Scientist: The target is a DUF1471 domain-containing protein from Bacteroidota.

Target sequence: MGDQLPASTQVDVYYAEKDVAKKYKVIGHIYTSTAVNANKVKEAILTKAKAVGADGVIILGIKTTGGGNEVETVQQADAIKYTKE

Starting minibinder: DDFKKVFVFIPENGTEFILYMRRSDDDDGEYRAKVTVRRNGREITAYFRTEEEALRFVSEVLAQ

Here is the predicted structure of the unmutated complex.
Amino acid sequence: MGDQLPASTQVDVYYAEKDVAKKYKVIGHIYTSTAVNANKVKEAILTKAKAVGADGVIILGIKTTGGGNEVETVQQADAIKYTKE
Amino acid sequence: DDFKKVFVFIPENGTEFILYMRRSDDDDGEYRAKVTVRRNGREITAYFRTEEEALRFVSEVLAQ
């Protein structure tokens, strides 16, 4: 089902913090499974970023997440929003 | 528990959203997602059949 909110935006993709030329702040932390299909992993990250109106994501490496009721290996990304000066 | 955290969003107003998804090995046909909203030391949790519905809920709360 392709029902999307009217606030869907373009989300820029970065692979390192140094690549972000604009000033920004991190507004969320995204975790997704380490699926073998990289396009599905990227799509899952973008879906979450778009839902909160992020301007971009920074793809971080594979991380071990812990705490709560689980520990596992996941792909991590940060959702960002550009700021003025 | 069969849920894992997949998204944490903290807008500047002090609210925290935590999205969880059910692990993929179970096919029980029930709720696959939940969202916990924390504000001012209080929290609520809502359950959804799909991630899409859970994300819509987050977007709707943000629009308030």

Everything we say about structures and binding comes from computation, not measurement.

The first step combines p.Val6Ile, p.Glu51Asp and p.Ser59Phe in the binder. Val6, on its first strand, pairs backbones with target Tyr31 and touches target Lys48. On its helix, Glu51 forms a salt bridge with that lysine, and Ser59 hydrogen-bonds to the target's Ala51 backbone. Is predicted binding better, worse or tied?

Colleague: Worse, with no reliable pose. Shortening the acid or losing the hydroxyl could cost a polar contact, but the edits can't be separated.

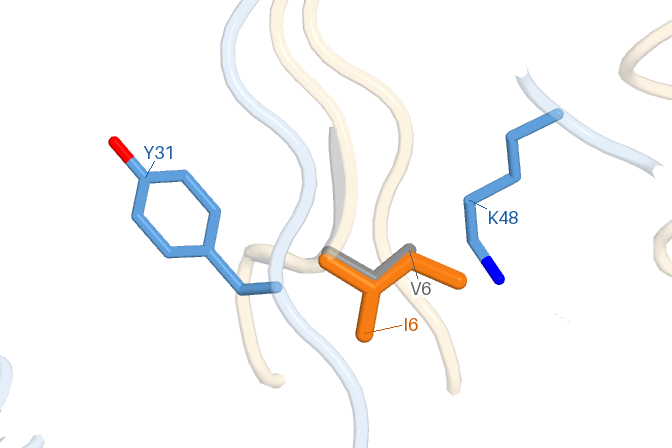
Binder p.Val6Ile near target Tyr31 and Lys48, with the old side chain gray, the new one orange and target residues blue. Each close-up shows one of several predicted models, with close polar atoms joined by dashes; the discussion ignores those that don't recur across predictions.

Scientist: Next, p.Phe7Tyr with p.Phe9Ile, both on the first strand. Phe7 rests against target His29, Ile30, Lys48 and Val52, and Phe9 against target Ile27 and Val52. True or false: predicted binding changes very little.

Colleague: False; it deteriorates sharply, and the placement becomes uncertain. A buried hydroxyl at 7 or the lost ring at 9 might be responsible.

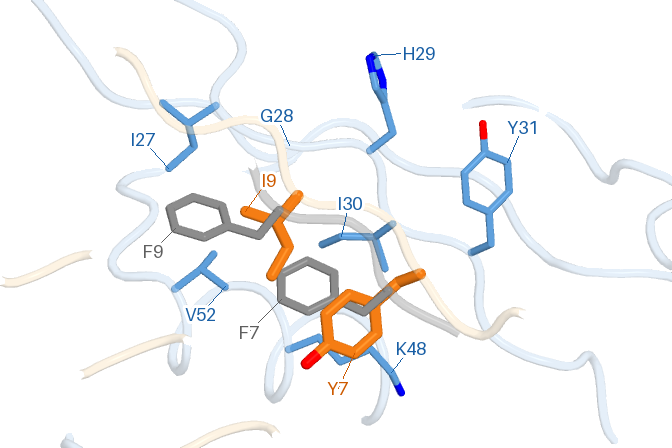
Edits p.Phe7Tyr and p.Phe9Ile with target Ile27, His29, Ile30, Lys48 and Val52.

Scientist: Now p.Phe9Lys, p.Ile10Ala and p.Arg56Leu. Phe9 covers target Ile27 and Val52, loop residue Ile10 pairs backbones with that isoleucine, and helical Arg56 has no stable partner. Is stronger binding predicted?

Colleague: No, it weakens greatly, with no dependable pose. I suspect the charge placed on a hydrophobic patch, though it isn't tested alone.

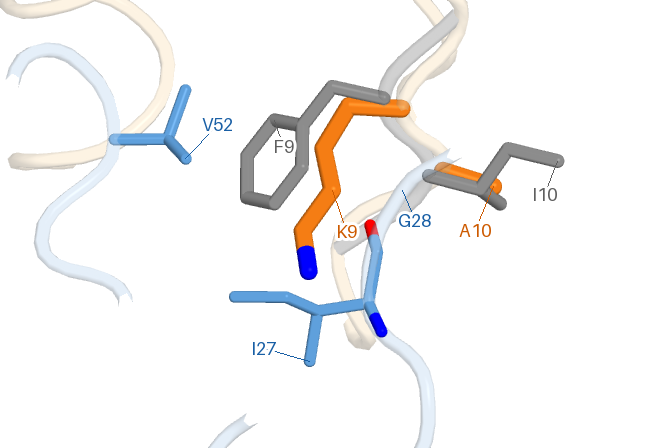
Edits p.Phe9Lys and p.Ile10Ala with target Ile27, Gly28 and Val52.

Scientist: Is p.Phe9Tyr, adding a hydroxyl to the ring beside target Ile27 and Val52, worth pursuing?

Colleague: Yes, it is predicted to bind better and becomes the incumbent. Tyr9 hydrogen-bonds to the target's Ile27 backbone and packs against its Gly28, His29, Ile30 and Val52. The binder slides, so its Val8 replaces Val6 as the partner of target Tyr31, and its Lys4 loses a salt bridge to target Glu72. Tyrosine probably helps by adding a polar anchor while keeping the ring.

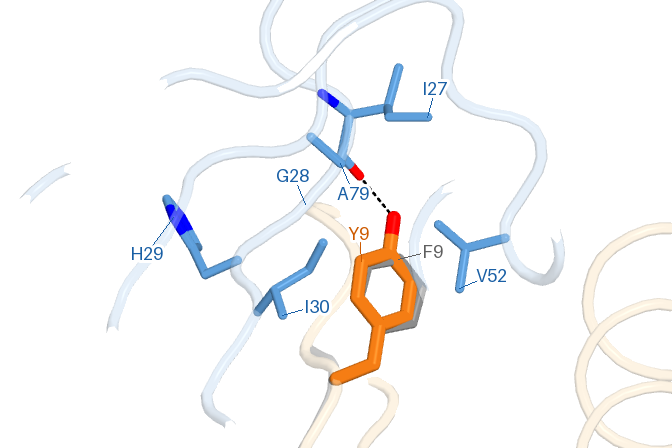
Edit p.Phe9Tyr with target Ile27, Gly28, His29, Ile30 and Val52.

Scientist: Take p.Phe7Ile with p.Leu19Ile. Phe7 now touches target Ile30 and Lys48, while Leu19, on the second strand, grazes that lysine. Would they be worth keeping?

Colleague: No, predicted binding declines steeply and no pose is convincing. Isoleucine branches close to the backbone, which may fit poorly at either site.

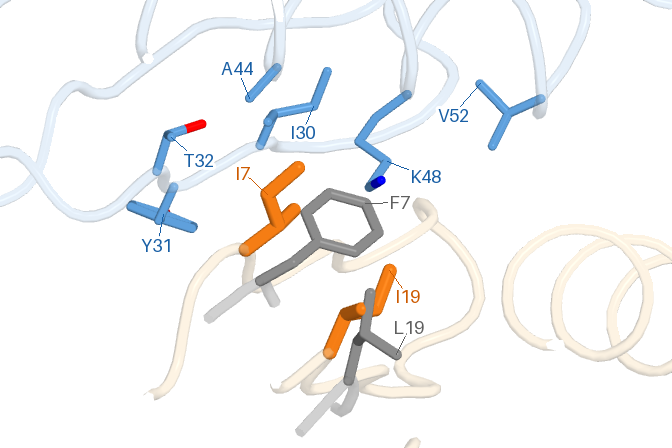
Edits p.Phe7Ile and p.Leu19Ile with target Ile30, Lys48 and Val52.

Scientist: Then p.Glu12Phe with p.Leu55Trp. Loop residue Glu12 hydrogen-bonds to the target's Ile27 backbone and His29, and helical Leu55 lies against target Lys48 and Ala51. Better, worse or tied?

Colleague: Much worse in the prediction, without a trustworthy pose. Phenylalanine gives up a polar side chain, and tryptophan may crowd the target's helix; either could matter.

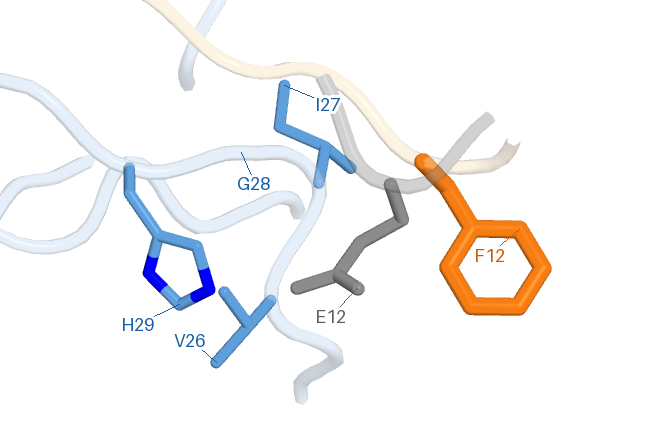
Edit p.Glu12Phe with target Ile27, Gly28 and His29.

Scientist: In p.Val8Arg, the valine pairs backbones with target Tyr31 and leans on it. True or false: modelled binding hardly changes.

Colleague: True, so the incumbent stays. Arg8 makes the same contacts, presumably because backbone pairing tolerates different side chains and arginine's long stem can also pack.

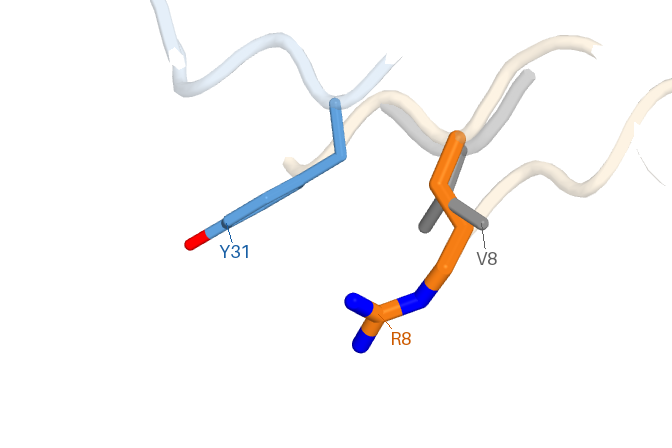
Edit p.Val8Arg with target Tyr31.

Scientist: Consider p.Tyr9Leu with p.Leu62Trp. Tyr9 holds the target strand around Ile27, and both it and helical Leu62 touch target Val52. Does stronger binding result?

Colleague: No, it is predicted to weaken. Trp62 reaches target Leu5 and Ile27 as well as Val52, but Leu9 keeps only the valine, and the strand pairing shifts. The extra packing may not repay losing the tyrosine.

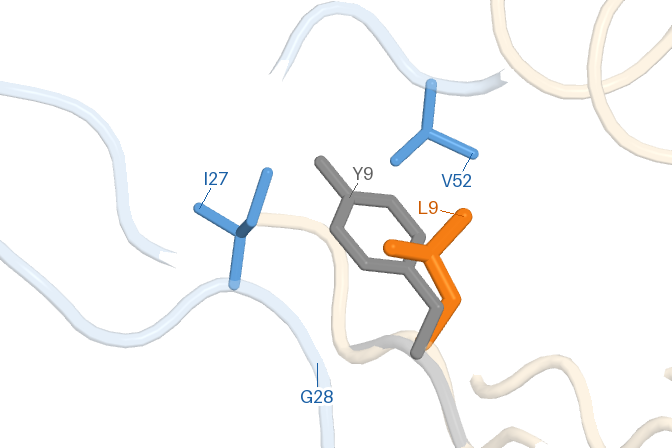
Edit p.Tyr9Leu with target Ile27, Gly28 and Val52.

Scientist: What about p.Lys5Phe with p.Val8Arg? Lys5, on the first strand, has no lasting target contact, and Val8 sits against target Tyr31. Worth pursuing?

Colleague: Yes, the pair is predicted to bind better and makes the new incumbent. Phe5 packs against target Ser33 and Val74, while Arg8 preserves the valine's contacts. Since the arginine alone is neutral, the new ring probably supplies the gain.

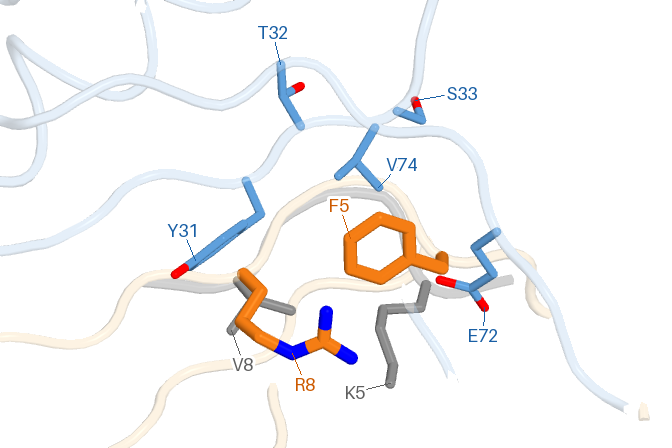
Edits p.Lys5Phe and p.Val8Arg with target Tyr31, Ser33 and Val74.

Scientist: Would p.Asn40Gly, at a loop position with no steady hold on the target, be worth keeping?

Colleague: Not especially; predicted binding barely changes, and the incumbent stands. Gly40 makes no steady contact either, so the site seems to lie outside the interface.

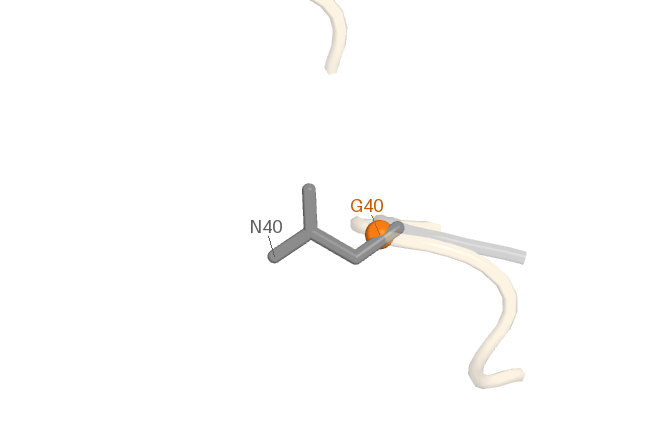
Edit p.Asn40Gly, with no target residue near enough to draw.

Scientist: Now p.Phe5Ile, p.Phe7Ala and p.Ile10Ala. Phe5 touches target Ser33 and Val74, and Phe7 target Ile30 and Lys48. Ile10 pairs backbones with target His29 and touches target Tyr31. How would you label this variant?

Colleague: Better, by prediction, and all three edits enter the incumbent. Ile5 packs on target Tyr31, Ala7 touches target Ile30, and Ala10 pairs with target Ile27. The strand returns to its starting alignment, with binder Val6 opposite target Tyr31 and the salt bridge from binder Lys4 to target Glu72 restored. Smaller side chains may let it seat better, but this step can't apportion credit.

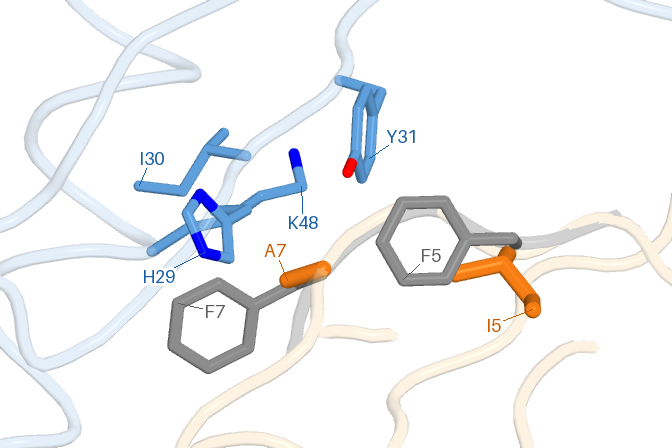
Edits p.Phe7Ala and p.Phe5Ile with target His29, Ile30, Tyr31 and Lys48.

Scientist: Next is p.Ile5Phe, reversing the edit at the residue touching target Tyr31. True or false: it makes little predicted difference.

Colleague: False; binding deteriorates. Phe5 reaches target Ser33, Glu72 and Val74, but the strand slides again and binder Lys4 loses its salt bridge. The ring seems to favor the shifted alignment, useful earlier but less so alongside Ala7 and Ala10.

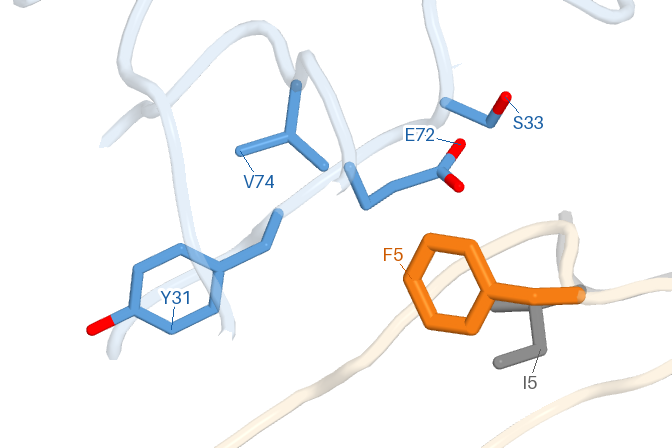
Edit p.Ile5Phe with target Tyr31, Ser33, Glu72 and Val74.

Scientist: On the helix, take p.Glu51Met with p.Arg56Asn. Glu51 pairs its charge with target Lys48, and Arg56 brushes target Leu5. Should we expect stronger binding?

Colleague: No, far weaker, and the pose is unresolved. Methionine cannot form the salt bridge, a plausible cause, though the asparagine may contribute.

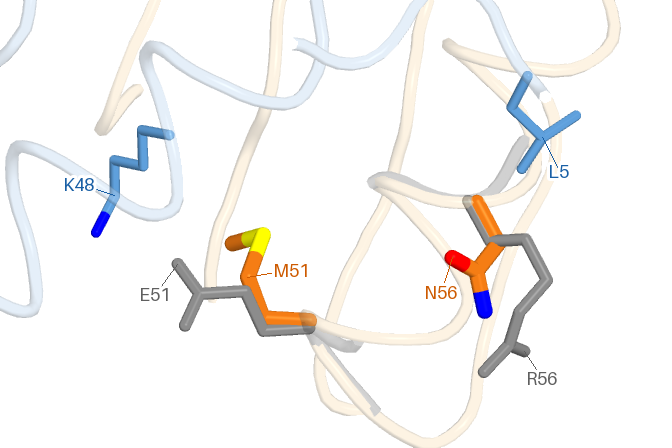
Edits p.Glu51Met and p.Arg56Asn with target Leu5 and Lys48.

Scientist: Then p.Pro11Gly with p.Leu19Met. Pro11, in the loop after the first strand, only skims target Lys25, Ile27 and Val52; Leu19 packs against target Lys48. Worth pursuing?

Colleague: No, predicted binding is much worse. Neither new residue holds a contact. Despite small gains elsewhere, binder Ala7 leaves target Ile30 and binder Tyr9 stops packing on target Lys48. A looser loop or lost leucine packing could explain it.

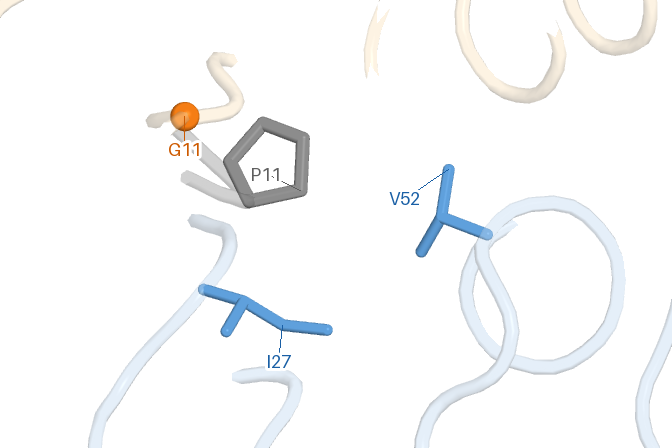
Edit p.Pro11Gly with target Ile27 and Val52.

Scientist: Here is p.Tyr9Phe. The tyrosine now hydrogen-bonds to the target's Lys48 backbone and packs against that residue and target Val52. Would you keep the edit?

Colleague: No, modelled binding declines. Phe9 retains the packing but cannot make the hydrogen bond. That points to the hydroxyl, which appears useful in both alignments, with different backbone partners.

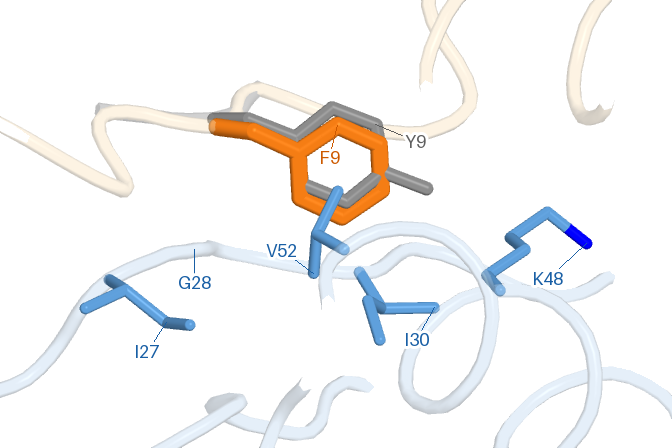
Edit p.Tyr9Phe with target Ile27, Lys48 and Val52.

Scientist: Now p.Pro11Ala alone, at the proline lightly touching target Lys25, Ile27 and Val52. Better, worse or tied?

Colleague: Far worse, in the prediction. Ala11 has no steady contact, and binder Tyr9 again loses its packing on target Lys48. Such light contacts hardly explain the drop; proline's rigidity may help position the neighboring strand.

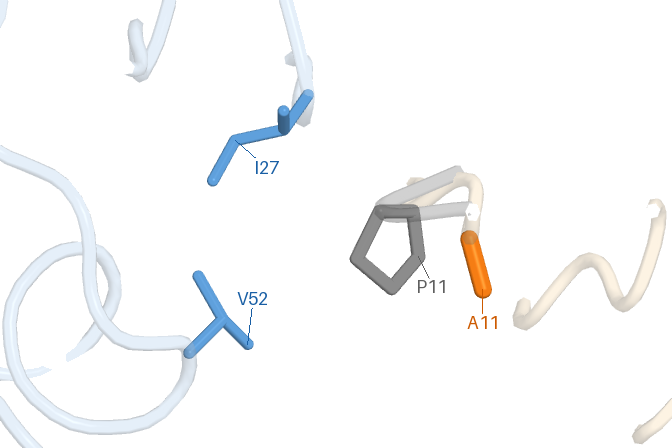
Edit p.Pro11Ala with target Ile27 and Val52.

Scientist: With p.Ala7Met, the alanine touches target Ile30. True or false: computed binding stays about the same.

Colleague: False; it deteriorates badly. Met7 adds target Lys48 and Val52, but binder Tyr9 loses its hydrogen bond and packing with that lysine and instead touches target Ile27. In this alignment, a large residue at 7 seems to compete for the tyrosine's space.

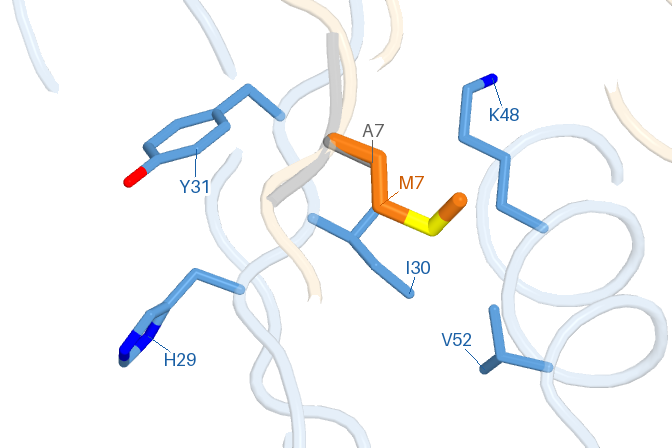
Edit p.Ala7Met with target Ile30, Lys48 and Val52.

Scientist: Does p.Glu51Leu, replacing the salt-bridge partner of target Lys48, strengthen predicted binding?

Colleague: No, it weakens greatly, leaving no credible pose. This edit stands alone, so it suggests the charge pairing matters. The losses in the variants carrying methionine or the shorter aspartate are consistent with that.

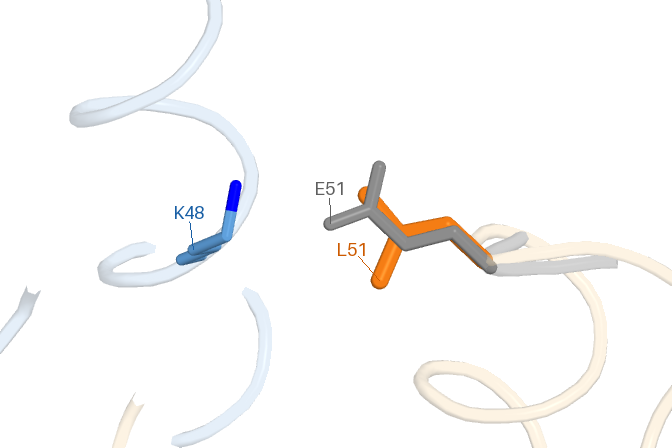
Edit p.Glu51Leu with target Lys48.

Scientist: Which design comes out best overall?

Colleague: The incumbent carrying p.Lys5Ile, p.Phe7Ala, p.Val8Arg, p.Phe9Tyr and p.Ile10Ala. It is predicted to bind far better than the start, with a confidently modelled interface.

Final sequence: DDFKIVARYAPENGTEFILYMRRSDDDDGEYRAKVTVRRNGREITAYFRTEEEALRFVSEVLAQ

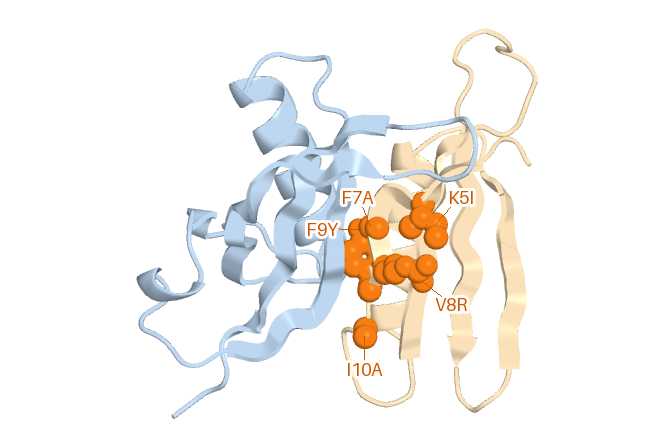
The final complex, with the target pale blue, the binder pale orange and side chains that differ from the start as orange spheres.

Scientist: So what does this target want from a binder?

Colleague: The predictions favor a strand whose backbone at 6, 8 and 10 pairs with target Tyr31, His29 and Ile27, respectively. In that alignment they prefer isoleucine at binder position 5, a small residue at 7, tyrosine at 9 to hydrogen-bond to the target's Lys48 backbone, and proline at 11. Binder position 8 tolerates valine or arginine where compared.

They also favor glutamate at binder position 51, opposite target Lys48. Binder Lys4 pairs with target Glu72, binder Ser59 bonds to the target's Ala51 backbone, and binder leucines 19, 55 and 62 cover the target's helix, though none of those is tested alone.

Going by the predictions, avoid removing the acid at 51, the hydroxyl at 9 or the proline at 11, and avoid adding bulk at 5 or 7 in this alignment, where extra contacts appear to displace more valuable ones.